# Changes to an antibody Fv against a MerR-like DNA binding protein from Bacteroidota

Target sequence: MTTFNKLYYSISEVANHFDEEVSAIRYWEKRFSILKPKKNKRGVRLFTAKDMENIEIIHYLIRVKKLTVEGAIKELELHGEKTEHKIEVLRKLKDIHSLLEKIKNKL

Starting Fv, numbered sequentially along each chain: VH: QVQLVQSGAEVKKPGASVKVSCKASGYTFTSYLMHWVRQAPGQGLEWMGTITPRYGTTNYAQKFQGRVSMTRDTSTSTVYMELSSLRYEDTAVYYCARQEDDYISGEDGDLDNHLEYWGQGTLVTVSS VL: QSVLTQPASVSGSPGQSITISCTGTSSNDLEDYGVSWYQQHPGKAPKLMIYEDSKRASGVSSRFSGSKSGNTASLTISGLQAEDEADYYCFSLADNGKFVFGGGTKLTVL

Predicted complex (target, then binder):
């Protein structure tokens, strides 16, 4: 089950989704090699569902694990596949939890 | 070698539904978007919608909203397009086509939406 | 109906150059996204000729070239040959996130 239901997201939509400032998203784009959103011909950023996954990984490392940007970059270089797997598992658990809450509320 | 192989021709009555399949091979199925395009006899190409195989997310042309459903099966690398409440004007050749921009490559650049690889087409005839 | 505007038909003699235009509407500004061009012979699937406004697809003759100026894209075929007789379509992303083809142009080689 997907967590992202649009083909492309604007930078404002991304920032709002992650409860981050636009400036933080721009800074992460500059610093993290996995975050390379496409642009239209006028230079407007277009974030795909894959970009949203990558930002979720970055957000987890910085806001949840409390790593510095340098620490998060190194973590991705050494353990990126494992980190991505952890995020996938956490996302699935959150989806299951949300479904269980809906079932509970209908009893 | 990228291939898109579609299911065979269909004959349907008005009011029925049709489900066309497009089996992909020769590339990472979940990395690229799939488009559906139709062409009525003697008419131009008409974009119907796009599916993101990794997430199942869809984007439909307004004209088909409410009648079209695009799904996929990642275990068989197959996308499906189902069109319901068929009318005579739905008689057309239906194509799947892969968008060439690697959706998850992480490469810088302008968004590139071109369609290099097409299925062979599936004729759907709506007739009483 | 959101279609890109193309002339219904164009004709030329062998050896001539012809240009097929593709003009966006207020809701389909071609300046925002790359334009691609497709050739279709009767009974065949479309074939990609040009992408990103001006890039030639693999195996496509250098007689085909593309350009874009403002809200108008152009496909130019030089040294026209009988085999170029086909339908031609432009394609791009529109402002509302929907994709759109042009209405198509029938090229006749006389």

The structures and binding outcomes described here are computed, not measured.

## VL D32→A

VL D32 lies in CDR-L1 of the starting design, the initial baseline, whose placement on the target is uncertain. With alanine here, the binder is predicted to bind much as before. Removing the charge leaves the placement unresolved, and the baseline stands.

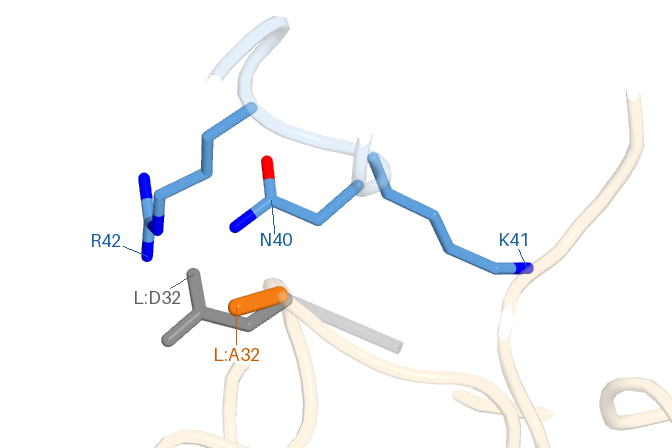
VL D32→A with target N40, K41 and R42, showing the old side chain in gray, the new in orange and target residues in blue. The close-ups each come from a single predicted structure, whose polar contacts are dashed; some don't hold up in repeat predictions, and the text doesn't count them.

## VH G56→N and VL Y33→I

Neither VH G56 in CDR-H2 nor VL Y33 in CDR-L1 has an assignable partner. The pair appears unfavorable to predicted binding. The candidate also docks unreliably, so contacts offer no explanation.

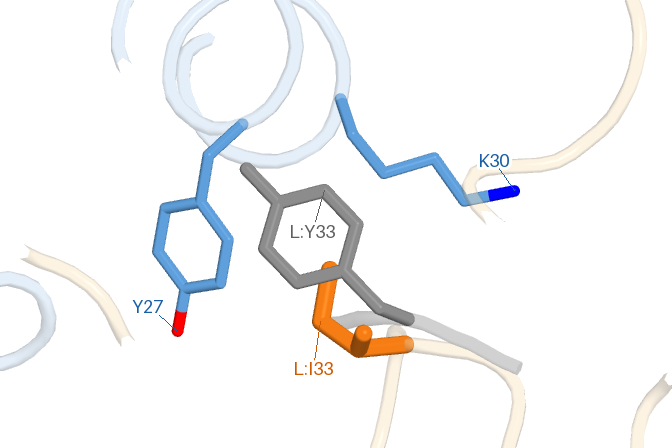
VL Y33→I with target Y27 and K30, the old binder laid onto the new pose.

## VH Y55→Q and I104→Q

Glutamine replaces an aromatic residue in CDR-H2 and an aliphatic one in CDR-H3, neither with known contacts. Predicted binding moves downward. Lost hydrophobic surface might matter, but no dependable complex emerges to support this.

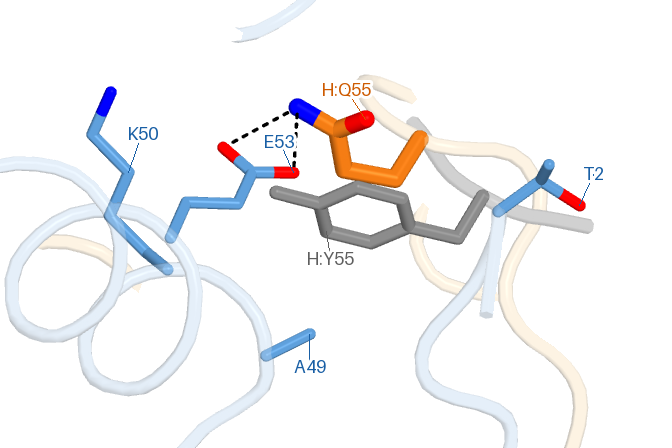
VH Y55→Q with target T2, A49, K50 and E53.

## VH D110→S and L111→R

These CDR-H3 neighbors have no established partners. In this candidate, predicted recognition is poorer than in the baseline. The loop becomes more positive, but its contacts remain undefined.

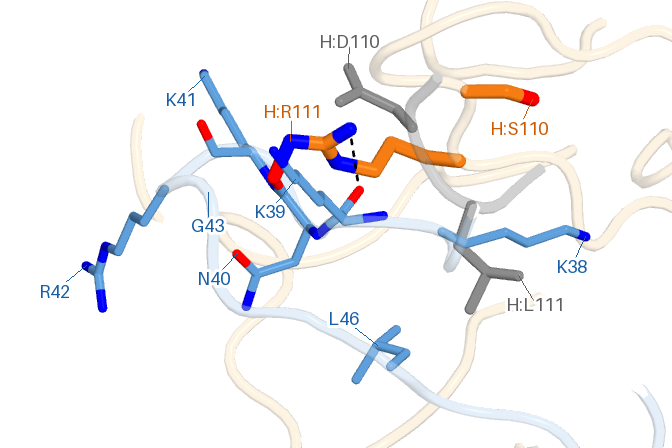
VH D110→S and L111→R with target K38 through G43 and L46.

## VL E31→P and L93→W

What VL E31 in CDR-L1 and VL L93 in CDR-L3 touch is unknown. With proline and tryptophan, the binder is expected to bind less avidly. Docking remains ambiguous and the cause unclear.

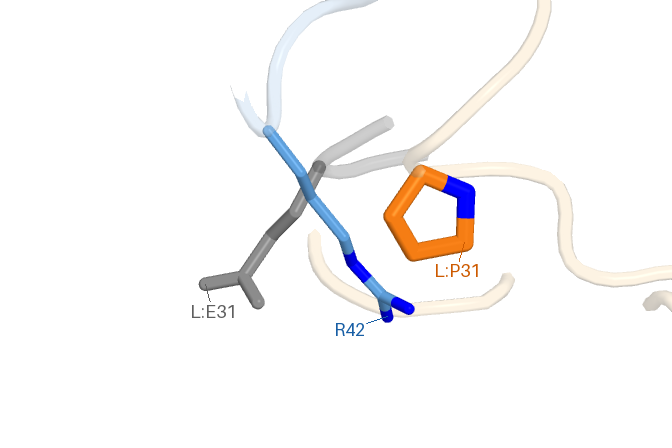
VL E31→P with target R42.

## VH Y103→L and L111→N

Both positions lie in CDR-H3, without defined contacts. The changes seem unfavorable to modelled binding, again with no trustworthy structure to say why.

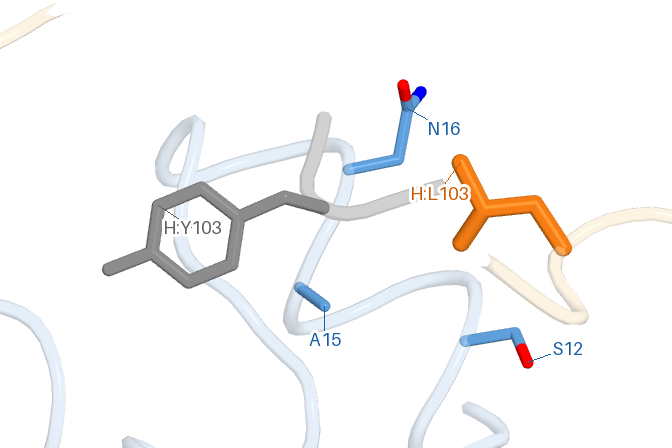
VH Y103→L with target S12, A15 and N16, the old binder laid onto the new pose.

## VH T57→I

VH T57 lies in CDR-H2, without defined contacts. Predicted binding moves sharply upward, and this candidate becomes the baseline.

The complex now has a well-defined arrangement, with VH I57 resting against target F4, N5 and K6. Isoleucine keeps threonine's β-branching but exchanges the hydroxyl for more hydrocarbon. This probably suits the phenylalanine ring and the aliphatic stem of the lysine, anchoring CDR-H2 near the target's N-terminus.

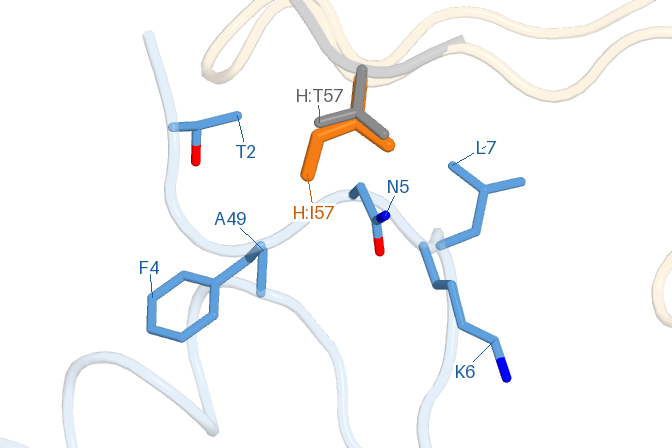
VH T57→I with target T2, F4, N5, K6, L7 and A49.

## VH E107→S and VL D32→A

VH E107 in CDR-H3 only grazes target K36 and K38. VL D32 forms a salt bridge with target R42 and a main-chain hydrogen bond with target K41. Predicted recognition improves over the baseline, and both changes are carried forward.

VH S107 hydrogen-bonds to target K38, with backbone participation. VL A32 keeps the main-chain bond and lies against target R42. Close fit by small residues may outweigh the lost charge pair, but neither change can be credited separately: the alanine was tested alone only in the poorly docked starting design.

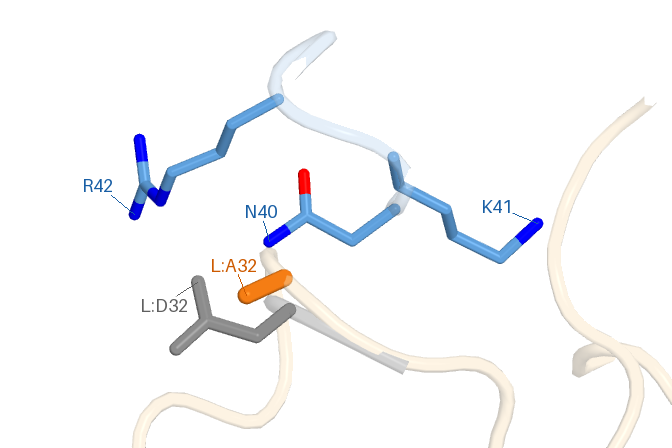
VL D32→A with target N40, K41 and R42.

## VH Y103→K and VL G34→W

VH Y103 nestles among target L7, Y8, T48 and A49, hydrogen-bonding to the backbone of L7 and A49. VL G34 in CDR-L1 merely brushes target K41. With these changes, the binder is predicted to bind far less avidly.

VH K103 finds no lasting partner. VL W34 leans on target K41, but that lysine loses its salt bridge to VH D110 and sits near the like-charged VL K68. VH T50 and I104 also lose their packing. Both the vacated tyrosine site and the added bulk could contribute.

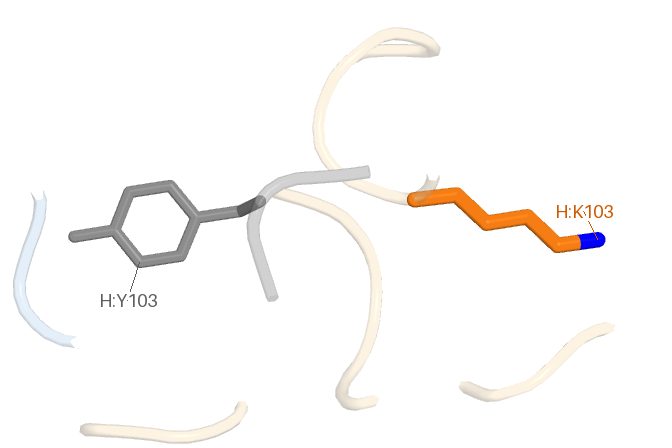
VH Y103→K, with the old binder laid onto the new pose and no target residue close enough to draw.

## VH Y55→K and G109→S

VH Y55 lies against target A49 and E53 and hydrogen-bonds to the latter. VH G109 in CDR-H3 makes a main-chain hydrogen bond with target K39. The changes appear strongly unfavorable to predicted binding.

The complex loses its defined arrangement. Lysine could in principle pair with target E53 but lacks the ring's flat surface, while serine may restrict a backbone shape that glycine permits.

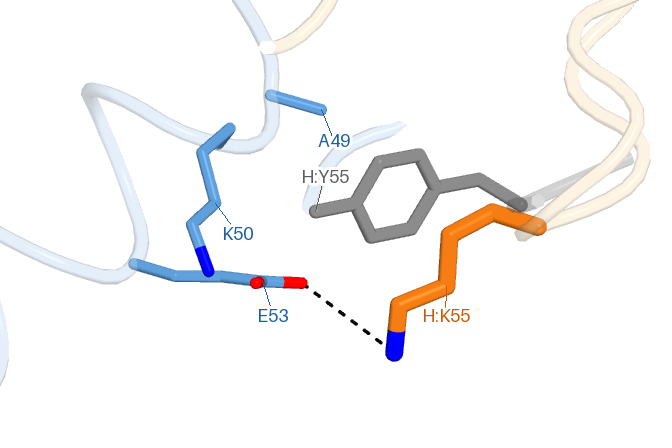
VH Y55→K with target A49, K50 and E53.

## VH D101→W and VL Y33→F

VH D101 in CDR-H3 contacts target K38 and forms a salt bridge with it, while VL Y33 rests on target N40. Predicted binding falls steeply.

VH W101 touches target Y8, K38 and T48, and VL F33 reaches target L46 as well as N40. However, the salt bridge is gone, and VH Y103 loses its hold on target L7 and Y8. The tryptophan may compete for the tyrosine's space, although the missing VL hydroxyl could also matter.

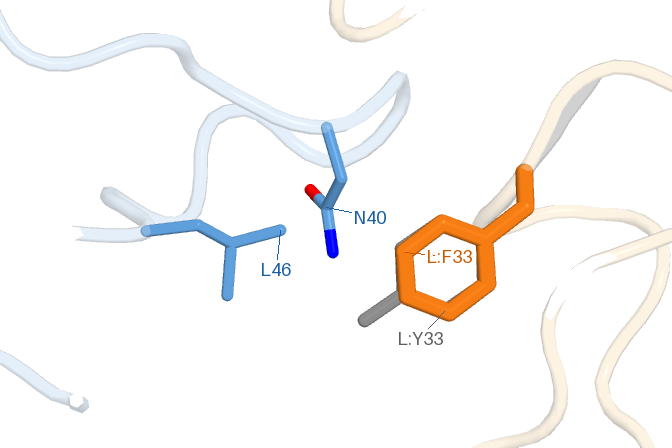
VL Y33→F with target N40 and L46.

## VH D110→N and VL F99→K

VH D110 forms a salt bridge with target K41, and VL F99 in CDR-L3 lightly touches target L7. Predicted recognition is much poorer than in the baseline.

The neutral VH N110 only skims target K38 and K39. VL K99 remains at the edge of target L7, while VH Y103 loses its hydrogen bonds to the target backbone. Removing an acid and adding a base plausibly suits this lysine-rich surface poorly.

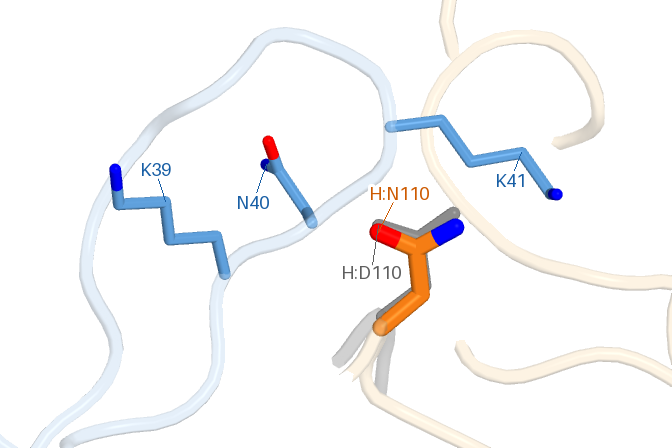
VH D110→N with target K39, N40 and K41.

## VH Y103→W

This change enlarges the ring that sits among target L7, Y8, T48 and A49 and bonds to the backbone there. With tryptophan, the binder is expected to bind far less avidly.

VH W103 still contacts target L7, Y8 and T48, but the hydrogen bonds and the A49 contact vanish, and VH I104 leaves target K50. Aromatic character alone seems insufficient. The site apparently needs tyrosine's size and hydroxyl, consistent with the leucine and lysine candidates.

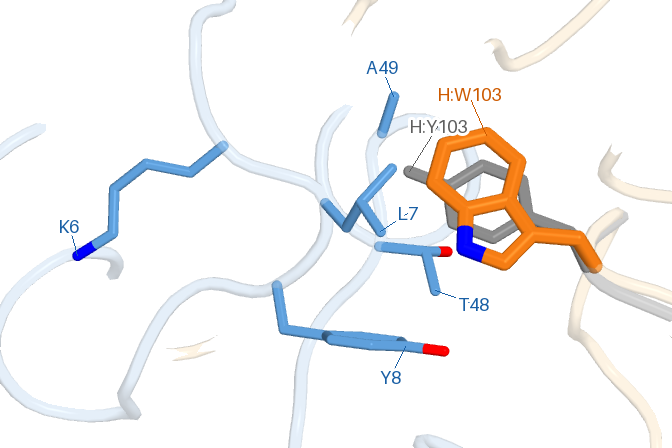
VH Y103→W with target K6, L7, Y8, T48 and A49.

## VH I57→W and VL D53→Y

VH I57 sits against target F4, N5 and K6, while VL D53 in CDR-L2 is just within reach of target K41. The pair seems highly unfavorable to modelled binding.

VH W57 instead meets target A49, K50 and E53, and VL Y53 lies on target K41. VL L93 and F99 gain packing on target Y8 and L7, respectively, but VH Y103 loses its hydrogen bonds to the target backbone. The larger rings probably shift the Fv out of register.

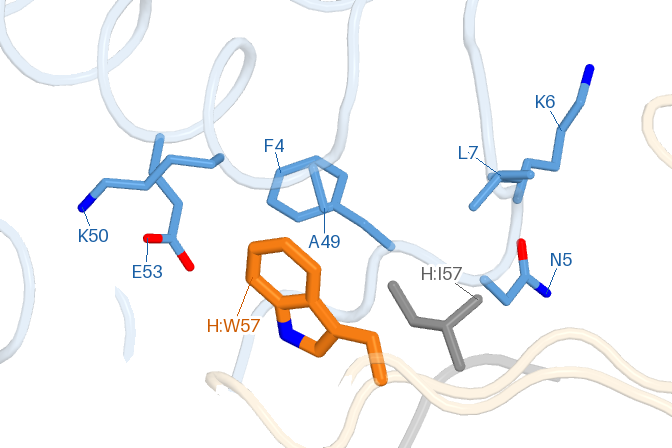
VH I57→W with target F4, N5, K6, L7, A49, K50 and E53.

## VH Y55→R and G109→P

VH Y55 contacts target A49 and E53, and VH G109 bonds to the main chain of target K39. Predicted binding drops sharply.

No reliable docking survives. Arginine, like lysine, may be a poor substitute for the ring, and proline both stiffens the loop and removes a backbone NH. Either change could be responsible.

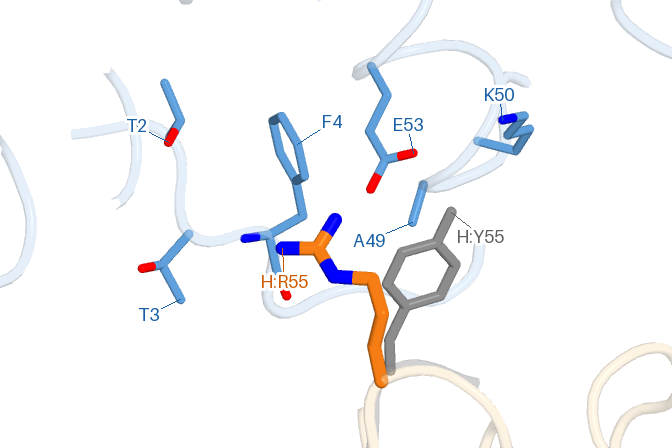
VH Y55→R with target T2, T3, F4, A49, K50 and E53, the variant laid onto the earlier design's pose.

## VH D108→S and D110→E

In CDR-H3, VH D108 grazes target K36 and P37, and VH D110 pairs with target K41. Predicted recognition improves over the baseline, and both changes are retained.

VH S108 stays peripheral and VH E110 keeps the salt bridge, so the contacts do not explain the gain. Glutamate's extra reach may ease the pairing, but its effect cannot be separated from the serine's.

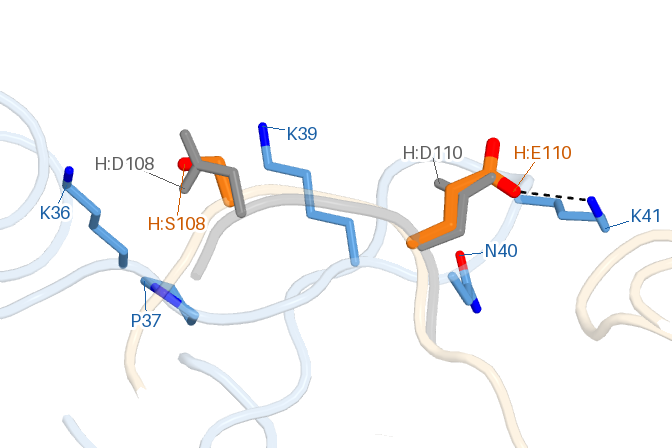
VH D108→S and D110→E with target K36, P37, K39, N40 and K41.

## The resulting design

The best design combines VH T57→I, E107→S, D108→S and D110→E with VL D32→A. Its interface is confidently modelled, and it is predicted to bind far better than the starting Fv.

Final sequence: VH: QVQLVQSGAEVKKPGASVKVSCKASGYTFTSYLMHWVRQAPGQGLEWMGTITPRYGITNYAQKFQGRVSMTRDTSTSTVYMELSSLRYEDTAVYYCARQEDDYISGSSGELDNHLEYWGQGTLVTVSS VL: QSVLTQPASVSGSPGQSITISCTGTSSNDLEAYGVSWYQQHPGKAPKLMIYEDSKRASGVSSRFSGSKSGNTASLTISGLQAEDEADYYCFSLADNGKFVFGGGTKLTVL

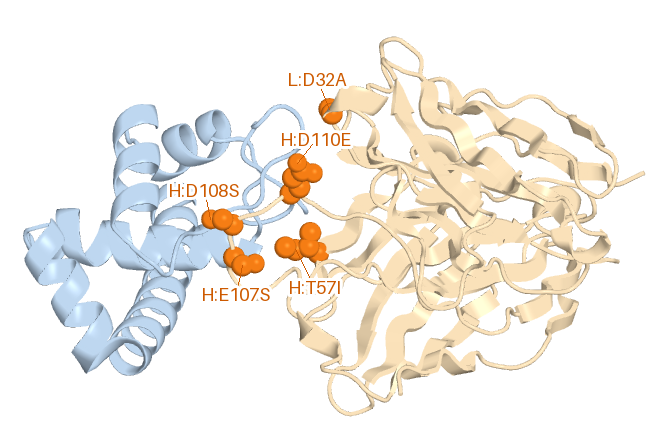
The whole final complex, with the target pale blue, the binder pale orange and side chains that differ from the start as orange spheres.

## What the predictions favor

Around the target's N-terminal loop and the A49–E53 helical face, the predictions favor closely fitted hydrophobic and aromatic side chains. The clearest cases, each isolated by a single change, are isoleucine at VH 57 against target F4–K6 and tyrosine at VH 103 among target L7, Y8, T48 and A49. Tyrosine at VH 55, facing target E53, is supported only by paired changes.

Along the target's basic K38–R42 loop, they favor well-placed acids: VH D101 for K38, VH E110 and VL D53 for K41, and VL D29 and E31 for R42. VH G109, VH L111 and VL A32 add main-chain hydrogen bonds. Not every acid is needed, since small neutral residues are accepted at VH 107, VH 108 and VL 32.

The predictions argue against adding positive charge, removing the acids at VH 101 and 110, replacing VH G109, or introducing tryptophan at these sites, though most of this evidence comes from paired changes. Above all, they disfavor gaining contacts elsewhere at the expense of the hydrogen bonds made by VH Y103.